# Side-chain swaps in a minibinder against NusB

The binder studied here covered a mixed surface of the transcription antitermination protein NusB from *Hyphomonas neptunium*: neighbouring helices bearing both nonpolar and charged side chains, and an adjoining acidic loop.

Target sequence: MTQEMPFDVTRARRAGARLAAVQALYEMEQTEKSARATIREFMEDRLGLGPDGTPVEDADPDLFKSIVNSVVEHQAKIDTAILARLAEGWKLTRLDATMRALLRAGAAEFIAHQELSDAIILSEYVSLAHDFFDEGDAKFANAVLQNMGRDLRA

Starting binder sequence: MDPGDEREYRRAAIRRYLREGGDPEEAARRFPIEAAVPEGMRRIFVAKFRRSLRRALRDPALRERYLR

In silico complex, binder last:
């Protein structure tokens, strides 16, 4: 049987990298660890395949690092873009912490990965939002990400 | 819960589901019931379970790896 895994594995590893980046960003905010310390911990202990080759933590390490570092590098720009899409008077601290991490990761990817279409990045992060949240919150994430993709890539 | 412990718990839960069947979305909703974790980490662990299970259900070779 011919393996069809190279394409699917690459896409799966990129999806895993995005989920790992959201987790890292969430943990950085909750623990106030630096990006450098958090990336080191993930690279040493939390990414990779399971003992039997199952993709429990399988993640593209370069994409993971790129997203986390880009959030830190462009933090003010990213947070401004998120705030622009919140209701008047809202602060970022009123968002669910996982939602905030998701939106930051998506925004970072729009900035750092201009080679990817808006549609691809949007689809990947909306898929994650559906895994984290109910339909209403996932629709909110979709609207914010769509607008940020337009704003950050204009 | 240590990252390694969560990983092994999730792997075991996927294996049990693959052997016993059921509704995958119900399984995802129940996934972190036996562990006390902050709400944000619960969302993340549930997402990892949902995505890992979806992959195993779509890929016979991966399903076989989980089962032995």
């Amino acid at each position: 049987m011919t393996q069809e895994m190279p394409f699917d594995v690459t896409r799966a590893r990129r999806a895993g990298a995005r989920l790992a980046a959201v987790q890292a960003l969430y943990e950085m905010e909750q623990t106030e660890k630096s990006a450098r310390a958090t990336i080191r911990e993930f690279m040493e202990d939390r990414l990779g395949l399971g003992p039997d080759g199952t993709p429990v933590e399988d993640a593209d390490p370069d994409l993971f690092k790129s997203i986390v570092n880009s959030v830190v590098e462009h933090q003010a720009k990213i947070d401004t873009a998120i705030l622009a899409r919140l209701a008047e008077g809202w602060k970022l601290t009123r968002l669910d912490a996982t939602m905030r991490a998701l939106l930051r990761a998506g925004a970072a990817e729009f900035i750092a990965h201009q080679e990817l279409s808006d549609a691809i990045i949007l689809s990947e992060y909306v898929s994650l939002a559906h895994d984290f949240f109910d339909e209403g919150d996932a629709k909110f994430a979709n609207a914010v990400l769509q607008n940020m993709g337009r704003d950050l890539r204009a | 819960m240590d990252p390694g412990d969560e990983r092994e718990y999730r792997r075991a839960a996927i294996r049990r589901y693959l052997r016993e069947g059921g509704d995958p979305e119900e399984a995802a909703r129940r996934f972190p019931i036996e562990a006390a974790v902050p709400e944000g980490m619960r969302r993340i662990f549930v997402a990892k379970f949902r995505r890992s299970l979806r992959r195993a259900l779509r890929d016979p070779a991966l399903r076989e790896r989980y089962l032995r």

The third helix of the 68-residue binder lay across target L19, Q23, Y26, D131 and F132, while its first and fourth helices met the target loop around E57. All structures and binding outcomes below were predicted by computation, with no experimental measurement behind them.

Each mutant was built from, and compared with, the best design so far, called the template. Target residues are marked "target" or "NusB"; all others belong to the binder.

## 1. R11A, F45Y, R51H, L62G

In the starting design, R11 formed a salt bridge with target D52, and R51 with target D131. F45 grazed target Q23, and L62 rested on target P55.

Together, the swaps were predicted to destabilize the complex. The binder shifted, and H51 settled on target A15, G16 and L19, while Y45 and G62 made no lasting contact. Losing the salt bridges probably outweighed the new packing.

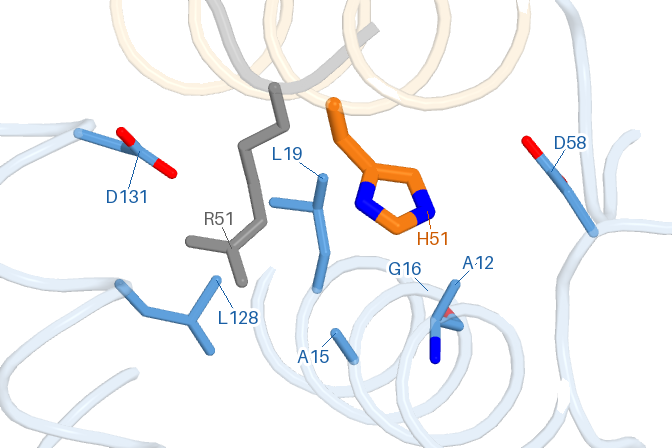
R51H beside target A15, G16, L19 and D131, with the old side chain gray, the new one orange and target residues blue. Dashes in these pictures mark polar contacts in a single prediction; the text follows the consensus of the predictions, so the two can differ.

## 2. E6Q, R50E, L62S

E6 sat near the like-charged target E57, R50 lay against target D131, and L62 touched target P55.

The modelled interaction became much weaker, with no reliable placement of the binder. A glutamate at position 50 may have been repelled by target D131, although the other swaps could share the blame.

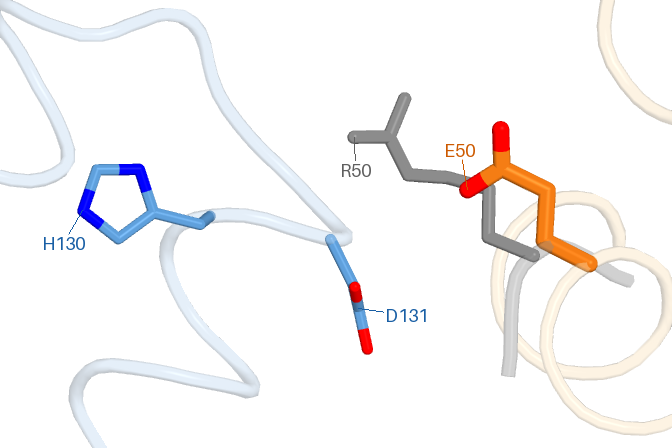
R50E near target H130 and D131.

## 3. P3Q, R55Y

P3, in helix 1, touched target R46, and R55, in helix 3, lay against target A12 and P55.

Predicted binding was essentially unchanged, so the template stayed. Q3 hydrogen-bonded to target Q23, and Y55 contacted target F7, A12 and V56. These gains may have been offset as R7 and R10 lost hold of target V56.

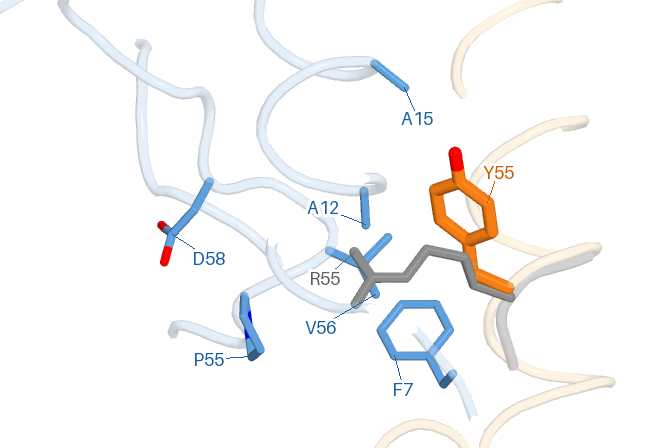
R55Y among target F7, A12, P55 and V56.

## 4. R11S, R43W, R55Q, R65N

R11 and R43 paired with target D52 and D96, respectively. R55 touched target A12 and P55, and R65 hydrogen-bonded to the backbone of target G53.

Replacing these arginines was expected to hurt badly, and no dependable binding arrangement emerged. Removing so much positive charge opposite an acidic surface was a plausible cause.

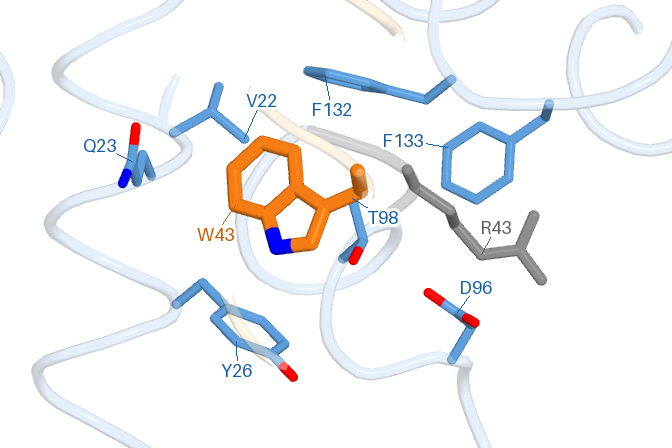
R43W near target Y26, D96, T98 and F132.

## 5. Y9R, A27I, P38D, R51F

Y9 and A27 had no lasting target contact, and the loop residue P38 only brushed target Y26. R51 hydrogen-bonded to target S127, touched target L128 and paired with target D131.

This combination was predicted to stabilize the complex and became the template. D38 hydrogen-bonded to target Y26, and F51 covered target A15, G16 and L19. Alanine and glycine leave room on a helix surface for a flat ring, so nonpolar burial may have repaid the lost salt bridge. The more polar histidine had reached the same patch in mutant 1, but neither mutant isolated this position.

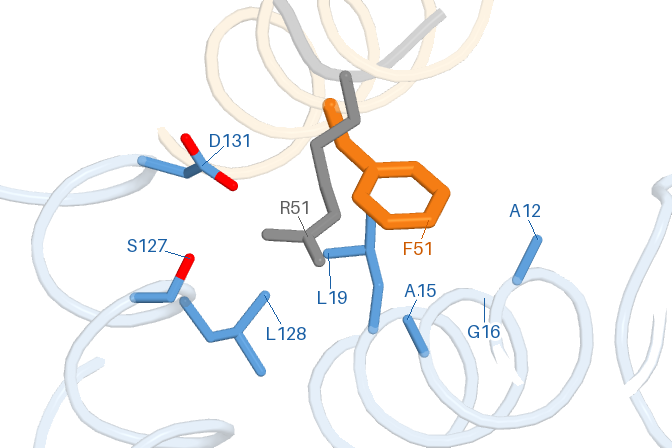
R51F among target A15, G16, L19, S127 and D131.

## 6. P24R, F31Y, S52Y

P24 and F31 lay in helix 2 and S52 in helix 3, none in steady contact with NusB.

The modelled interaction grew stronger, and all three swaps were carried forward. Y52 lay against target L19 and E57, plausibly extending the packing beside F51. The binder also shifted: R11 replaced K48 in pairing with target E57 and reached the backbone of target L49. R24 and Y31 stayed off the interface, though indirect effects were possible.

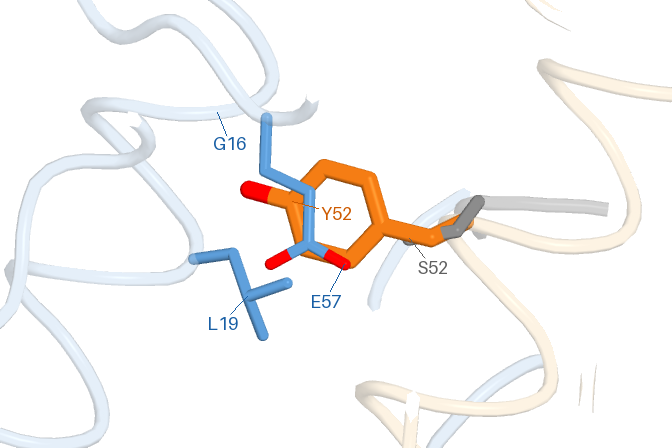
S52Y beside target G16, L19 and E57.

## 7. R10H, M41K, R43D, I44W

R10 and R43 formed salt bridges with target E57 and D96, respectively. M41 touched target Y26 and E27, and I44 nestled among target Q23, Y26, T98 and F132.

The swaps were predicted to destabilize the complex severely. H10 touched target L49 instead, K41 and D43 lost contact, and the binder moved, although W44 still reached target Q23, Y26 and F132. Repulsion between D43 and target D96, along with the bulk of tryptophan, may have displaced the helix.

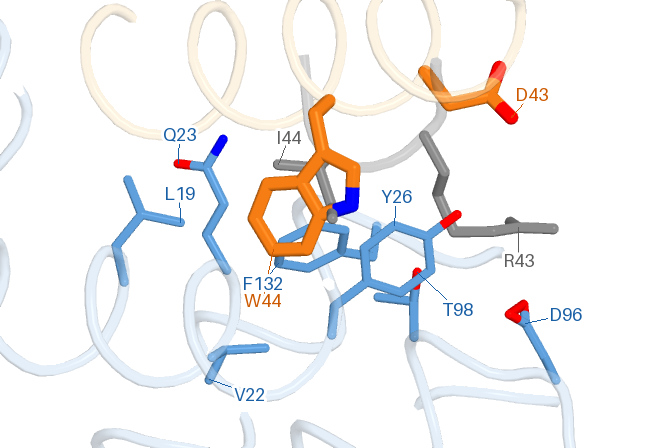
I44W and R43D near target Q23, Y26, D96 and F132.

## 8. A35L, R42Y, R58A

A35, in helix 2, and R42 and R58, in helix 3, had no persistent partner on NusB.

Changing them was expected to hurt greatly. The new side chains found no partners either, yet the binder shifted and R10 and R11 lost their salt bridges to target E57. The contacts did not explain why it moved.

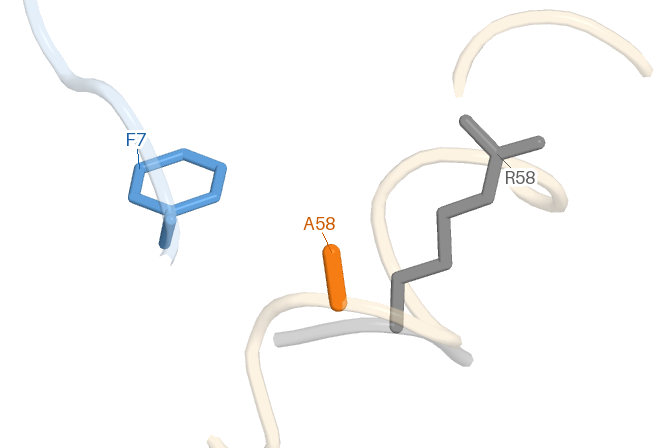
R58A near target F7.

## 9. P32F, R42Y

Neither P32, in helix 2, nor R42, in helix 3, steadily touched the target.

The pair was expected to help, and this mutant became the template. Both new rings stayed off NusB, while R11 gained contact with target G50 and R68 paired with target D52. Replacing a helical proline may have adjusted the binder's fold, but this was not isolated. R42Y had also appeared in mutant 8, so its presence alone did not decide the outcome.

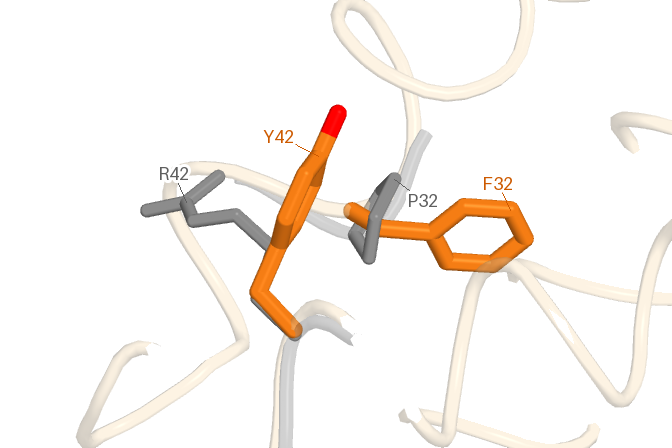
P32F and R42Y, with no target residue close enough to be drawn.

## 10. A47G, R54Y

Within helix 3, A47 fitted against target D131 and F132, and R54 formed a salt bridge with target D131.

The modelled interaction weakened sharply, leaving the binder's position uncertain. Glycine removes a packing methyl group and tends to loosen helices, while tyrosine lacks arginine's charge. Either effect could have been responsible.

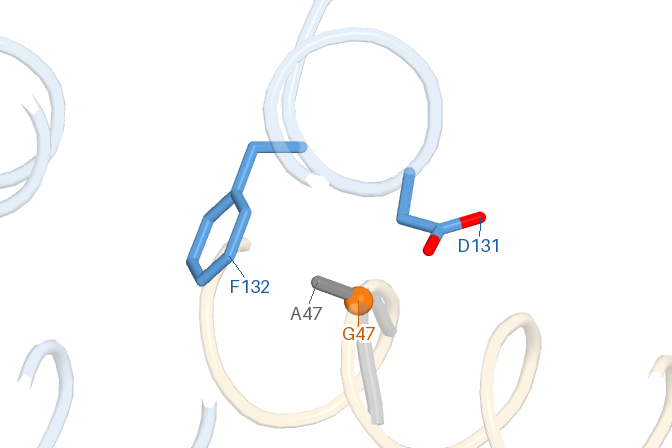
A47G, laid onto the template's pose, beside target D131 and F132.

## 11. F32L, D38S, F51Y, Y52S

F32 was off the interface, and D38 hydrogen-bonded to target Y26. F51 covered target A15, G16, L19 and L128, with Y52 alongside on target L19 and E57.

The prediction was a less stable complex. S38 kept the hydrogen bond, but S52 lost contact, and Y51 bonded to the backbone of target A12 while leaving target G16 and L128. Reduced aromatic packing seemed the likeliest cost.

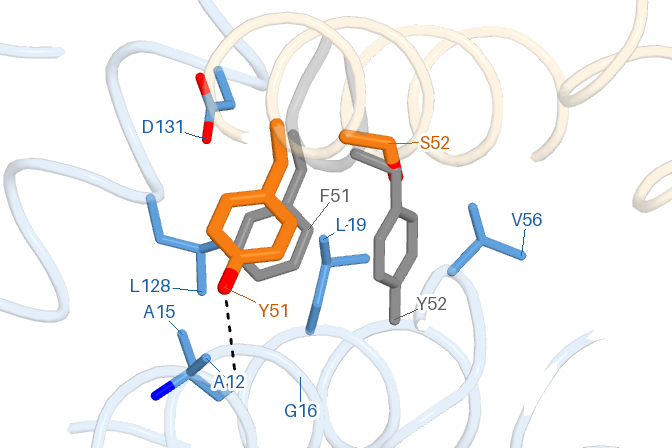
F51Y and Y52S near target A12, A15, L19 and L128.

## 12. I14L, R43I

I14 had no steady target contact. R43 paired with target D96, hydrogen-bonded to target T98 and lay along target F132 and F133.

The modelled interaction held about level, and the template was retained. I43 gave up the polar bonds but still touched target T98 and F132, suggesting that nonpolar packing could suffice here. R11 also lost its contacts with target L49 and G50 without evident penalty.

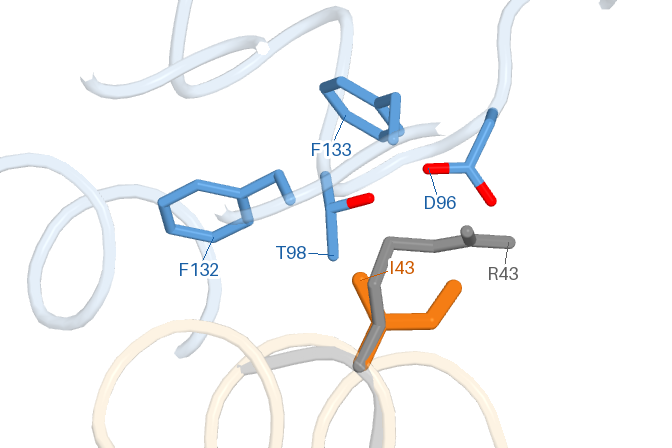
R43I among target D96, T98, F132 and F133.

## 13. D38Y, M41H, F51Y

D38 bonded to target Y26, M41 lay on target Y26 and E27, and F51 occupied the nonpolar patch around target L19.

These swaps were expected to hurt. Y38 scarcely reached target Y26, and H41 lost target E27. Y51 hydrogen-bonded to the backbone of target A12 and G16 but again left target L128. Burying a hydroxyl costs its bonds to water, so the new hydrogen bonds may have offered little compensation.

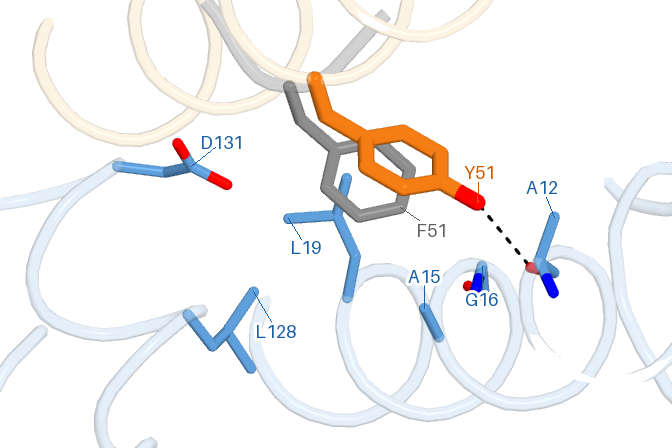
F51Y beside target A12, G16, L19 and L128.

## 14. P3Y, D38M, Y66L

P3 touched target R46, and D38 bonded to target Y26. In helix 4, Y66 rested on target V56 and hydrogen-bonded to target E57.

A weaker modelled interaction resulted. Y3 gained a hydrogen bond to target E27, but M38 only skimmed the surface and L66 moved to target T54. The hydrogen bonds lost at positions 38 and 66 probably mattered more than the gain.

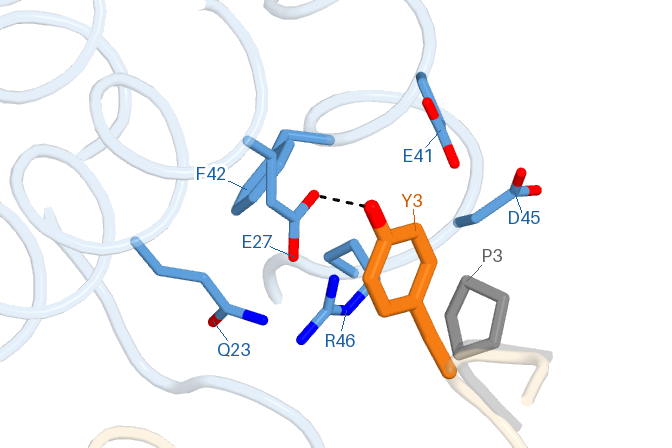
P3Y near target E27, E41 and R46.

## 15. R50N, Y52H, R55M

R50 and R55 hydrogen-bonded to the backbone of target D131 and A12, respectively, while Y52 lay on target L19 and E57.

The changes were predicted to destabilize the complex. N50 preserved the arginine's contacts, whereas H52 disengaged and M55 barely reached target A12. This pointed toward positions 52 and 55 without separating them.

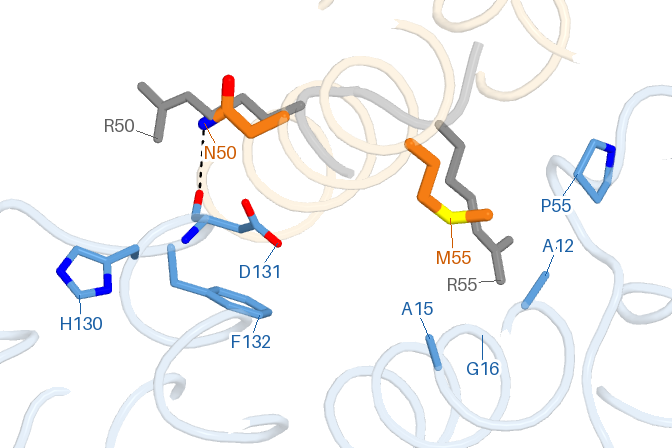
R55M and R50N with target A12, A15, H130 and D131.

## 16. R43M, R54Y, Y66E

R43 paired with target D96 and R54 with target D131, while Y66 engaged target V56 and E57.

The modelled interaction was far weaker, and the binder could not be placed with confidence. Since position 43 had tolerated isoleucine, suspicion fell more on R54Y, shared with mutant 10, and on the negative charge of E66 near target E57.

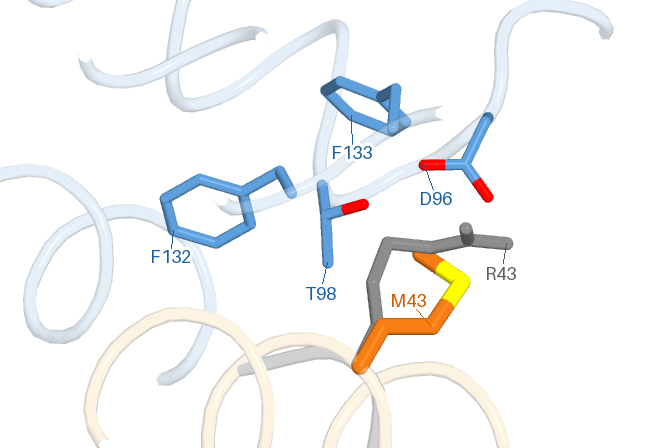
R43M, laid onto the template's pose, near target D96, T98, F132 and F133.

## 17. R10M, D38E, F51L, Y66H

R10 paired with target E57, D38 bonded to target Y26, F51 covered target A15, G16, L19 and L128, and Y66 held target V56 and E57.

This set was expected to hurt. E38 kept its hydrogen bond, but M10 lost contact, H66 only grazed target V56, and L51 no longer reached target G16 or L128. A looser grip on the acidic loop and poorer coverage of the nonpolar patch may both have contributed.

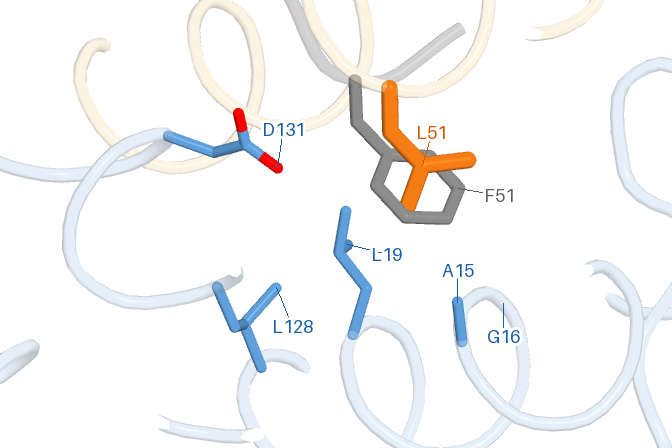
F51L among target A15, G16, L19 and L128.

## The resulting design

Mutant 9 was the best overall, with a confidently modelled interface and much stronger predicted binding than the start. It combined Y9R, A27I, P38D and R51F with P24R, F31Y and S52Y, followed by P32F and R42Y.

Final binder sequence: MDPGDERERRRAAIRRYLREGGDREEIARRYFIEAAVDEGMYRIFVAKFRFYLRRALRDPALRERYLR

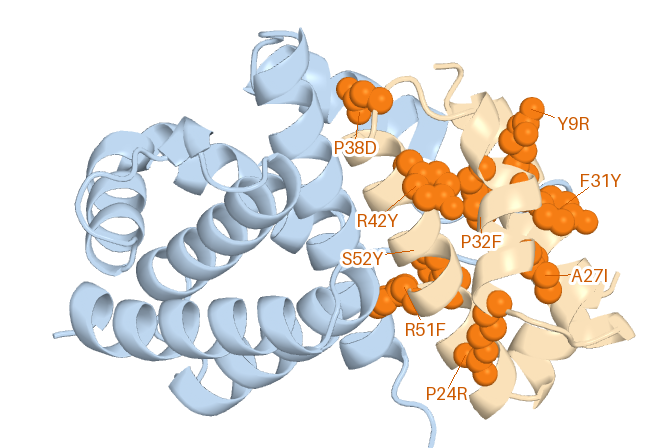
The final complex, with NusB pale blue, the binder pale orange and side chains that differ from the start as orange spheres.

## What NusB wants from a binder

Because swaps came in groups, the preferences of single positions remained inferences. The predictions favored a nonpolar core along helix 3: phenylalanine at 51 over target A15, G16, L19 and L128, tyrosine at 52 beside it, compact I44 and A47 against target F132, and M41 on target Y26.

Around that core, they favored arginine at 54 for target D131, arginines at 10 and 11 and tyrosine at 66 for the acidic loop, and a hydrogen-bonding side chain such as aspartate at 38 for target Y26. Position 43 accepted either arginine or isoleucine.

The predictions disfavored mutants that placed acids at 43, 50 or 66, tryptophan at 44 or glycine at 47, removed several interface arginines at once, or traded F51 and Y52 for smaller or more polar side chains.